Fitting a Minibinder to a MoaD/ThiS Family Protein

How does one small protein cover a surface where greasy side chains mingle with charged groups and backbone amides? Burying the former is favorable, while stripping water from the latter has a cost. That is the problem posed by our target, a MoaD/ThiS family protein from a Kiritimatiellia bacterium. Every structure and outcome here is computed; nothing is measured.

Target: MTIQLQIPPRVAAGIGCDPGLRIDDAKSLREMRGSVAHQWPALAGRLWADDGGSRPQIRWFVNGIDSRYLHQMDTRLFDGDLVVVIPETLWDE

Starting binder: SSEFVGIARPKDPKDKNKLAKILFFGNKIFVVVIENGRPLTLHQAKDEEELMEVLKSLGVDEVEYV

Folding the sequences together gives this model.
């Protein structure tokens, strides 16, 4: 089971990773935090809040749908799903 | 490279509350559809041809690049 996680290129550059990541064995947005933290600990801190929830300054899209209109961090993930993280600043300006 | 490259607005007056923002994330193109100031959906385009198809489906024939 593999999830495609696309993060902003500037975030990826700051972490030192590819902006297109493949995440194995995450069954929800919440579970994905653990998988990301295992390989990229600093990235997990950038993407999830300290309590494991979403950060208010970013949006999570799952297969093109904003997760706030799904089940937020409990949104289920399936093999081949595309998860895109977009910073709030890209649409408020 | 810039992550935000353009804004597109539908021509139809009934769609005046809609806006599409075009984002360049590495070698990928994303279109975020915003309605009444709220991001609702995201579309991926693999190249400029597919981008124009997405924009056409939104009623857009012109992009303002920034």
């Amino acid at each position: 089971m593999t999830i495609q996680l696309q993060i902003p290129p500037r975030v990826a550059a700051g972490i030192g990773c590819d902006p297109g990541l493949r995440i194995d064995d995450a069954k929800s947005l919440r579970e994905m935090r653990g998988s990301v933290a295992h390989q990229w600990p600093a990235l997990a801190g950038r993407l999830w809040a300290d309590d494991g929830g979403s950060r208010p300054q970013i949006r999570w899209f799952v297969n093109g749908i904003d997760s706030r209109y799904l089940h937020q961090m409990d949104t289920r993930l399936f093999d081949g799903d595309l998860v895109v993280v977009i910073p709030e600043t890209l649409w408020d300006e | 490279s810039s992550e935000f490259v353009g804004i597109a607005r539908p021509k139809d007056p009934k769609d005046k509350n809609k806006l599409a923002k075009i984002l360049f994330f590495g070698n990928k193109i994303f279109v975020v559809v915003i309605e009444n100031g709220r991001p609702l959906t995201l579309h991926q385009a693999k190249d400029e041809e597919e981008l124009m198809e997405v924009l056409k489906s939104l009623g857009v024939d012109e992009v303002e690049y920034v």

Mutations always belong to the binder. Each mutant is compared with the baseline, the best design so far, and is carried forward only if it improves on it.

Problem: Ser1 grazes target Arg10, and Arg38 hydrogen-bonds to target Tyr69. Is predicted binding gained or reduced with Ser1Glu/Arg38Met?

Solution: Neither; it's about unchanged. Glu1 remains peripheral, while Met38 rests against Tyr69, perhaps replacing the hydrogen bond with comparable packing.

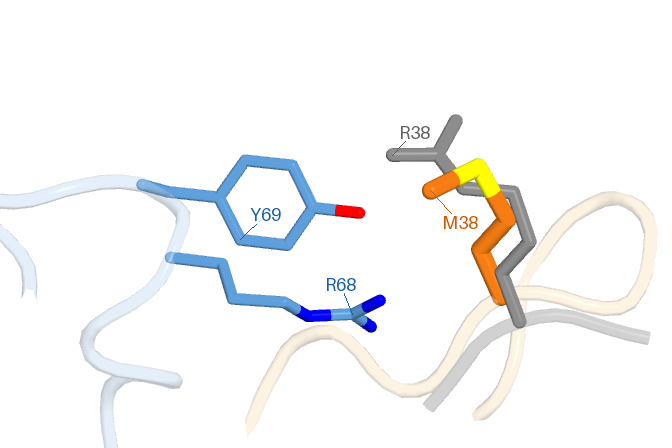
Arg38Met near target Arg68 and Tyr69, with the old side chain gray, the new one orange and target residues blue. These views use one predicted model apiece and draw its polar contacts as dashes; the text counts only contacts that most of the models share.

Problem: Leu40, on the fourth strand, leans on target Tyr69. Would you expect Leu40Val to help this binder engage the target?

Solution: No, predicted engagement seems unaffected. The shorter valine only brushes target Phe61, Gly64, Asp66 and Tyr69, and binder Arg38 now lies near the like-charged target Arg68. Leucine's reach appears dispensable.

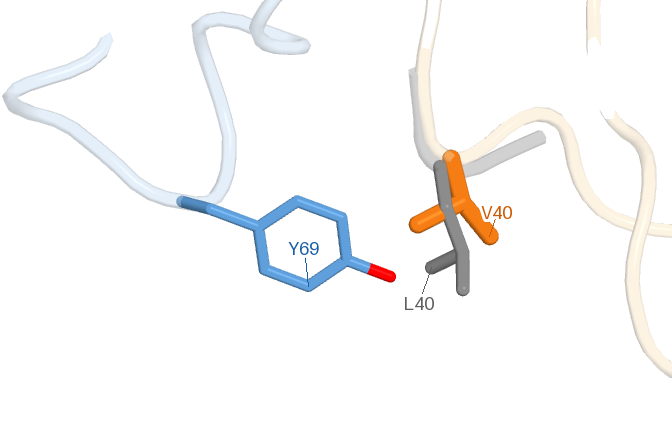
Leu40Val beside target Tyr69.

Problem: Leu19 has no lasting target contact, and Lys28 lies against target Gln6. Leu19Val/Lys28Leu: keep or toss, binding-wise?

Solution: Either; modelled binding hardly moves, so the baseline stays. Val19 remains uninvolved and Leu28 still meets Gln6, suggesting that this contact needs no charge.

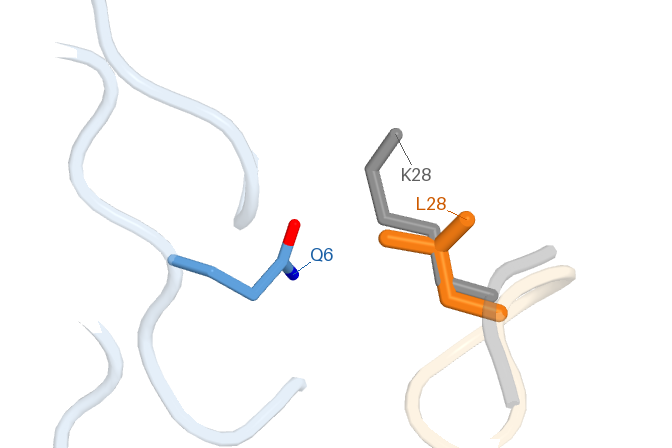
Lys28Leu beside target Gln6.

Problem: Glu3 touches target Pro9 and hydrogen-bonds to the backbone of target Arg10. Leu42 nestles among target Phe61, Gly64, Val84 and Ile86, making a backbone hydrogen bond with Gly64. Evaluate Glu3Val/Leu42Val: better binder, worse binder, or equivalent?

Solution: A worse binder, by prediction, with no reliable placement on the target. Valine cannot make Glu3's side-chain hydrogen bond and may underfill Leu42's niche; either loss could be responsible.

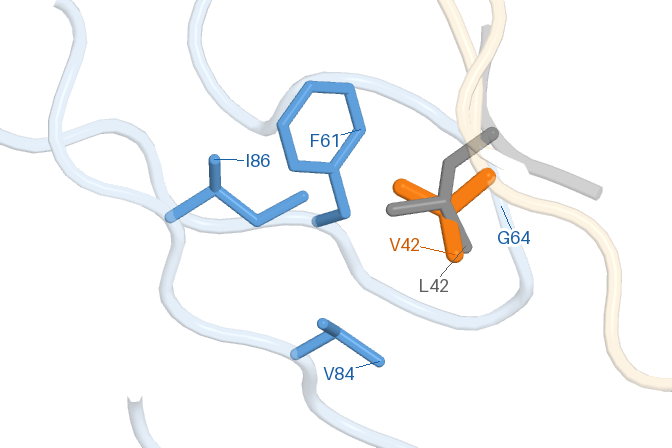
Leu42Val among target Phe61, Gly64, Val84 and Ile86.

Problem: Leu23, on the second strand, contacts target Ile86 and Leu90. What's the predicted effect of Leu23Lys on binding?

Solution: Negative. No convincing complex emerges, probably because burying a charge against two hydrocarbon side chains is costly.

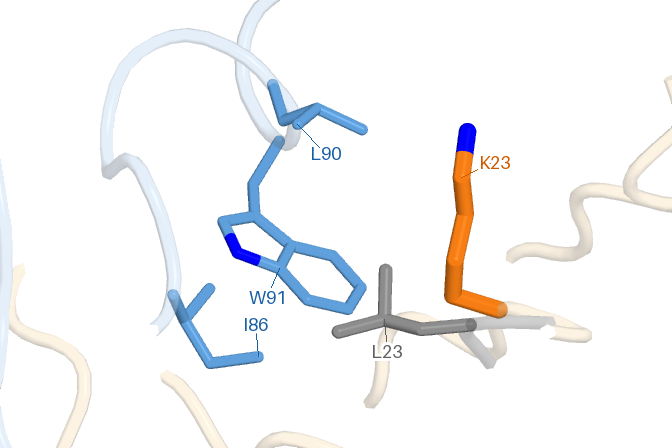
Leu23Lys near target Ile86, Leu90 and Trp91.

Problem: Phe25, on that same strand, covers target Ile7, Pro8, Pro9, Ile86 and Leu90. Is computed binding gained or reduced with Phe25Ala?

Solution: Reduced, and the docking becomes uncertain. A methyl group presumably leaves bare much of the nonpolar surface that the ring covers.

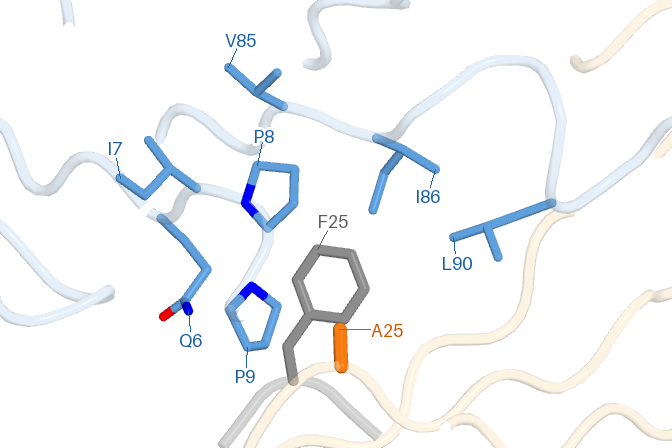
Phe25Ala amid target Ile7, Pro8, Pro9, Ile86 and Leu90.

Problem: Return to Leu23, against target Ile86 and Leu90. Would you expect Leu23Met to help engagement?

Solution: No, it seems unaffected in the model. Methionine keeps both contacts. Set beside lysine, this suggests that nonpolar character matters more here than exact shape.

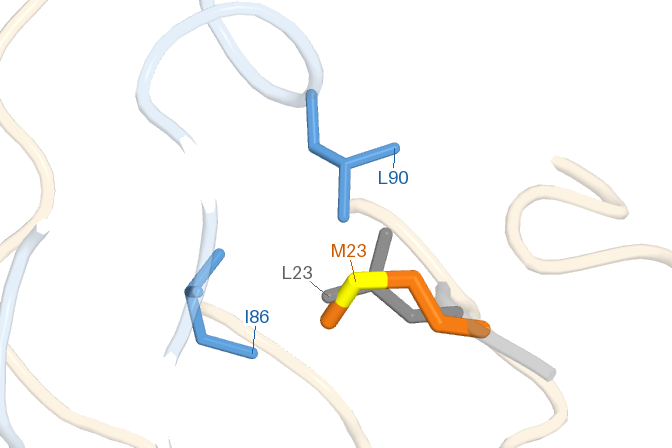
Leu23Met against target Ile86 and Leu90.

Problem: Pro39, on the fourth strand, rests on target Trp91. Pro39Trp: keep or toss?

Solution: Either; predicted binding is similar, and the baseline stands. Trp39 reaches target Arg59, Phe61, Ile86 and Glu88, and its backbone hydrogen-bonds to target Tyr69. But its Trp91 contact goes, as does binder Lys21's bond to the target Leu90 backbone, so gains may offset losses.

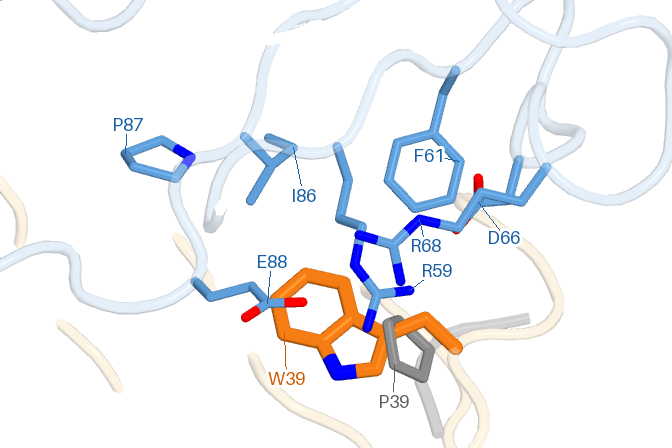
Pro39Trp near target Arg59, Phe61, Ile86 and Glu88.

Problem: Gly26, in the loop after the second strand, just skims target Pro9. Evaluate Gly26Leu: better, worse, or equivalent?

Solution: Worse, as modelled, with no dependable binding position. So faint a contact explains little; perhaps the turn needs glycine's backbone freedom, or leucine crowds the target.

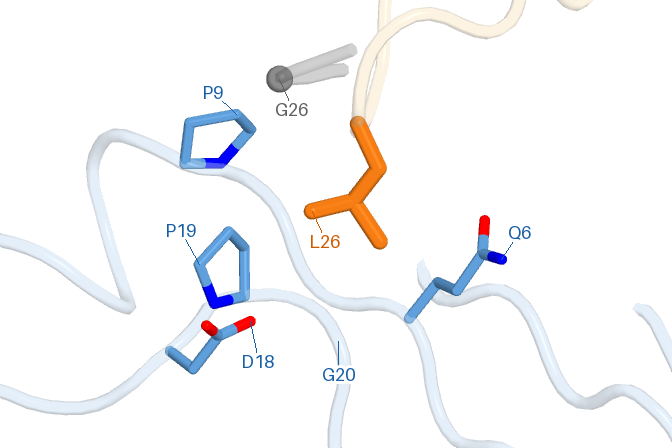
Gly26Leu near target Gln6, Pro9 and Pro19.

Problem: Phe25 spans the target patch around Pro9 and Ile86, while Thr41 brushes target Phe61 and Gly64. What's the predicted effect of Phe25Ile/Thr41Ser?

Solution: Negative, and the binder's position is unresolved. Losing the ring seems the likelier cause, although this pair cannot separate the two mutations.

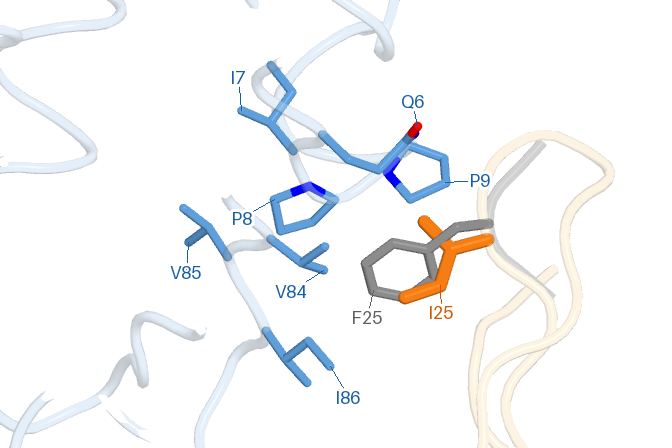
Phe25Ile near target Ile7, Pro8, Pro9 and Ile86.

Problem: Now change only Phe25, over that same patch. Is modelled binding gained or reduced with Phe25Ile?

Solution: Reduced, again without a trustworthy complex. This mutation suffices by itself. Isoleucine is hydrophobic too, so the patch apparently wants the breadth of a flat ring.

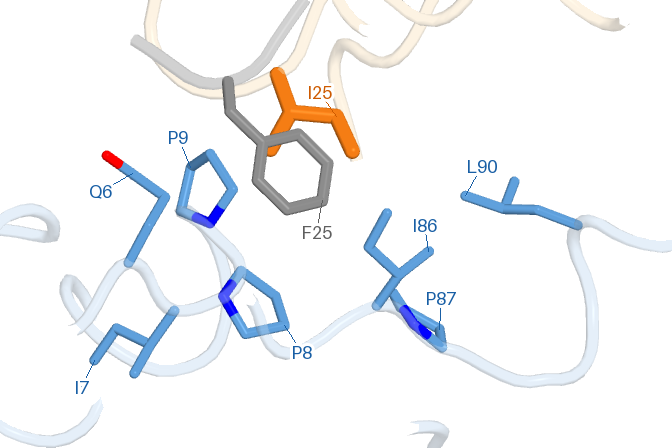
Phe25Ile near target Pro8, Pro9, Ile86 and Leu90.

Problem: Phe30, on the third strand, contacts target Gln6 and Val84; Leu42 occupies the niche by target Phe61 and Ile86. Would you expect Phe30Tyr/Leu42Asn to help?

Solution: No, it should hinder engagement, and the prediction settles on no clear arrangement. A polar amide plausibly suits that greasy niche poorly, though the tyrosine could contribute.

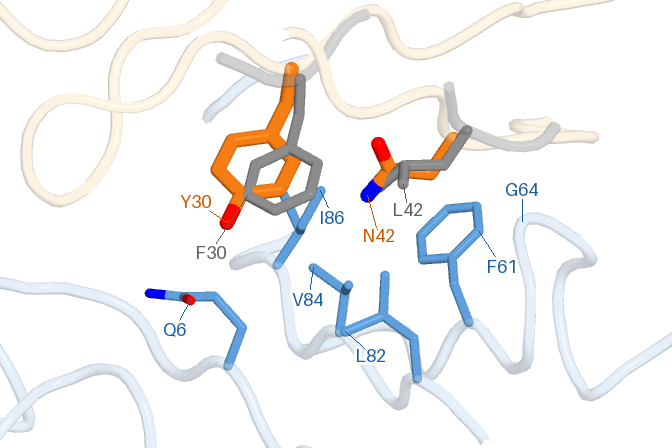
Leu42Asn and Phe30Tyr near target Gln6, Phe61, Val84 and Ile86.

Problem: Ser2 grazes target Arg10, and Phe30 lies on target Gln6 and Val84. Ser2Glu/Phe30Tyr: keep or toss?

Solution: Either; computed binding is much the same, so we retain the baseline. Glu2 stays marginal. Tyr30 keeps both contacts and hydrogen-bonds to Gln6, which binder Lys28 releases. Tyrosine looks tolerable, pointing to Leu42Asn as the previous mutant's trouble.

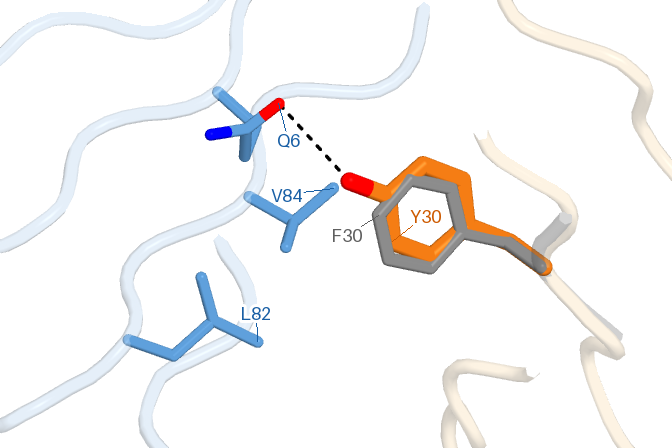
Phe30Tyr beside target Gln6, Leu82 and Val84.

Problem: Along the third strand, Phe30 meets target Gln6 and Val84, while Ile34 scarcely reaches target Trp91. Evaluate Phe30Tyr/Ile34Phe: better, worse, or equivalent?

Solution: A far better binder, by prediction, and both mutations enter the baseline. Phe34 settles against Trp91, while Tyr30 retains only Val84. Binder Phe25 adds target Gln6 and Pro87, although a few contacts elsewhere lapse. The new aromatic pairing is a plausible cause, but Ile34Phe is never tested alone.

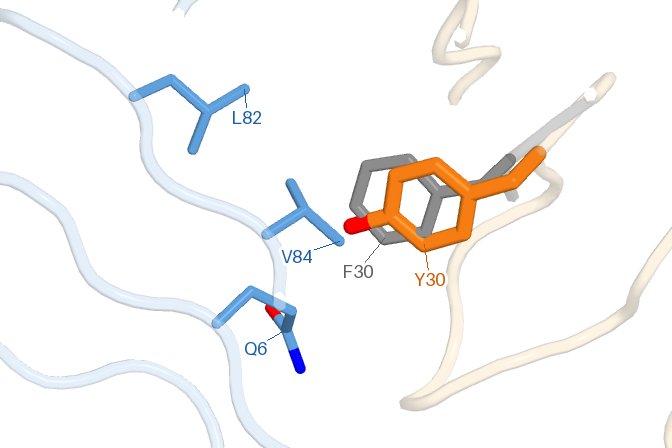
Phe30Tyr near target Gln6, Leu82 and Val84.

Problem: In this baseline, Leu40 touches target Tyr69 and shares a backbone hydrogen bond with target Asp66. What's the predicted effect of Leu40Val now?

Solution: Positive, and strongly so; valine joins the baseline. Val40 keeps both interactions, so its own contacts don't explain the gain. Binder Leu23 picks up target Trp91 and Phe25 lets go of target Pro87, hinting at a reseated interface. The same mutation was neutral earlier, so context matters.

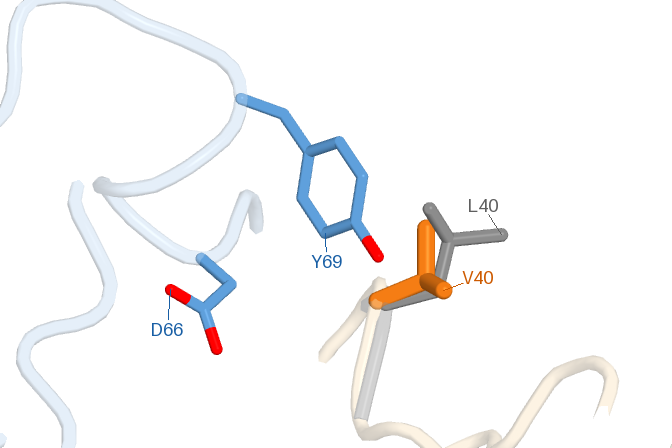
Leu40Val beside target Asp66 and Tyr69.

Problem: Ser2 has no persistent partner, while Phe25 now contacts target Gln6 through Pro9, Val84 through Ile86, and Leu90. Is predicted binding gained or reduced with Ser2Ile/Phe25Val?

Solution: Greatly reduced. Ile2 finds target Pro9 and Leu90, but Val25 holds only Pro9. As with alanine and isoleucine there, the missing ring is the likely cause.

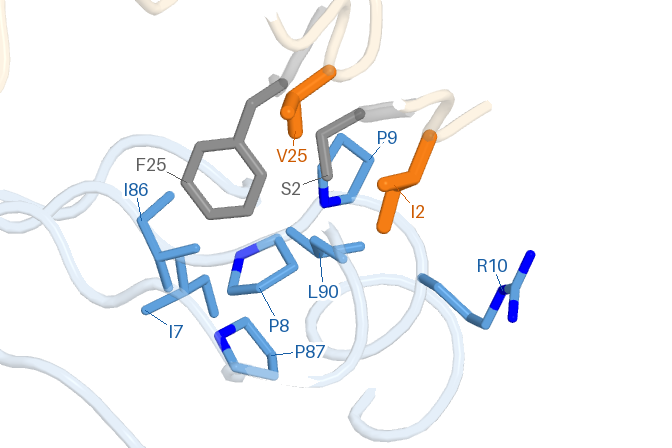
Phe25Val and Ser2Ile near target Pro8, Pro9, Ile86 and Leu90.

Problem: Neither Ser2 nor Glu35 steadily touches the target. Would you expect Ser2Glu/Glu35Arg to help?

Solution: No, modelled engagement is about level. Arg35 stays clear. Glu2 meets target Pro8, Pro9, Arg10 and Leu90 and hydrogen-bonds to the Arg10 backbone, while binder Phe25 loses target Val84 and Val85. Contacts from a presumably mobile terminus may be worth little.

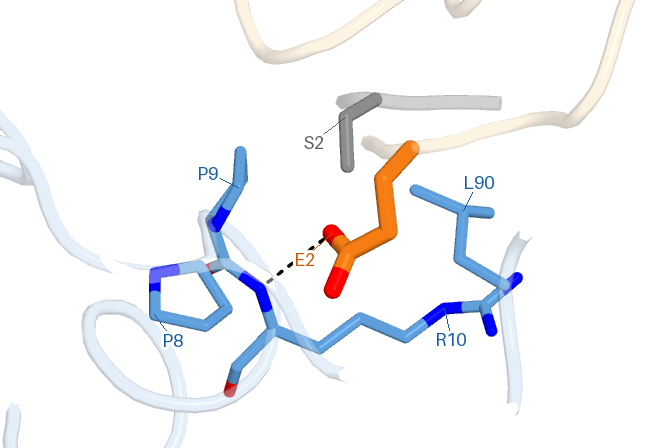
Ser2Glu near target Pro8, Pro9, Arg10 and Leu90.

Problem: Gly26 skims target Pro9, and Thr41 lightly touches target Phe61 and Gly64. Gly26Leu/Thr41Leu: keep or toss?

Solution: Toss; predicted binding worsens sharply, with no credible docking. Gly26Leu alone hurt the earlier baseline, making it the natural suspect, though Thr41Leu may add to the damage.

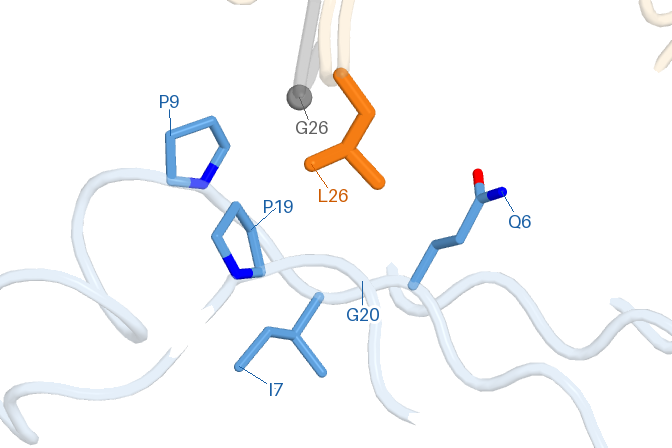
Gly26Leu near target Gln6, Ile7, Pro9 and Pro19.

Problem: Glu3 now only grazes target Arg10, and Phe4 lies against target Trp91 and Glu93. Evaluate Glu3Val/Phe4Pro: better, worse, or equivalent?

Solution: A far worse binder, as computed. Val3 reaches target Leu90, but Pro4 makes no stable contact, and binder Phe25 slips off target Gln6, Val84 and Val85. Uncovering Trp91 may be the cost, although Glu3Val appears in both losing pairs that contain it and cannot be cleared.

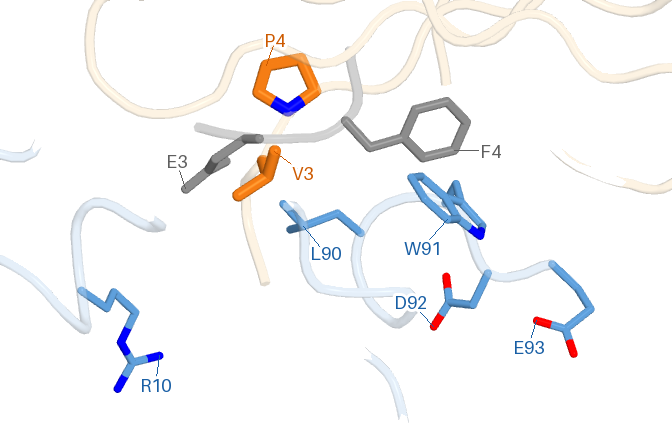
Phe4Pro and Glu3Val near target Arg10, Leu90, Trp91 and Glu93.

The best design carries Phe30Tyr/Ile34Phe/Leu40Val. It is predicted to bind far better than the start, with a confidently modelled interface.

Final binder: SSEFVGIARPKDPKDKNKLAKILFFGNKIYVVVFENGRPVTLHQAKDEEELMEVLKSLGVDEVEYV

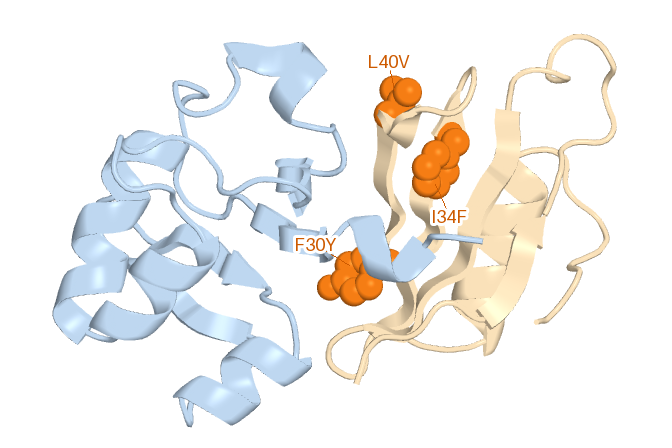
The final complex, target pale blue and binder pale orange, with side chains that differ from the start as orange spheres.

What does this target want? The predictions favor a broad nonpolar face. On the binder, keep the Phe25 ring over target Pro8, Pro9 and Ile86, an uncharged greasy side chain such as leucine or methionine at 23, and Leu42 among target Phe61, Val84 and Ile86. They favor surrounding target Trp91 with binder Phe4, Lys21, Leu23, Val32, Phe34 and Pro39, and setting Tyr30 on target Val84. With Tyr30 and Phe34 present, they prefer valine at 40, in a strand whose backbone hydrogen-bonds to target Gly64 and Asp66.

They disfavor small or branched replacements at binder position 25, lysine at 23 and leucine in place of Gly26. Less certainly, since these come only in pairs, they warn against shrinking Leu42 or making it polar, and against valine at 3 or proline at 4. Extra contacts at the periphery bring no predicted reward of their own.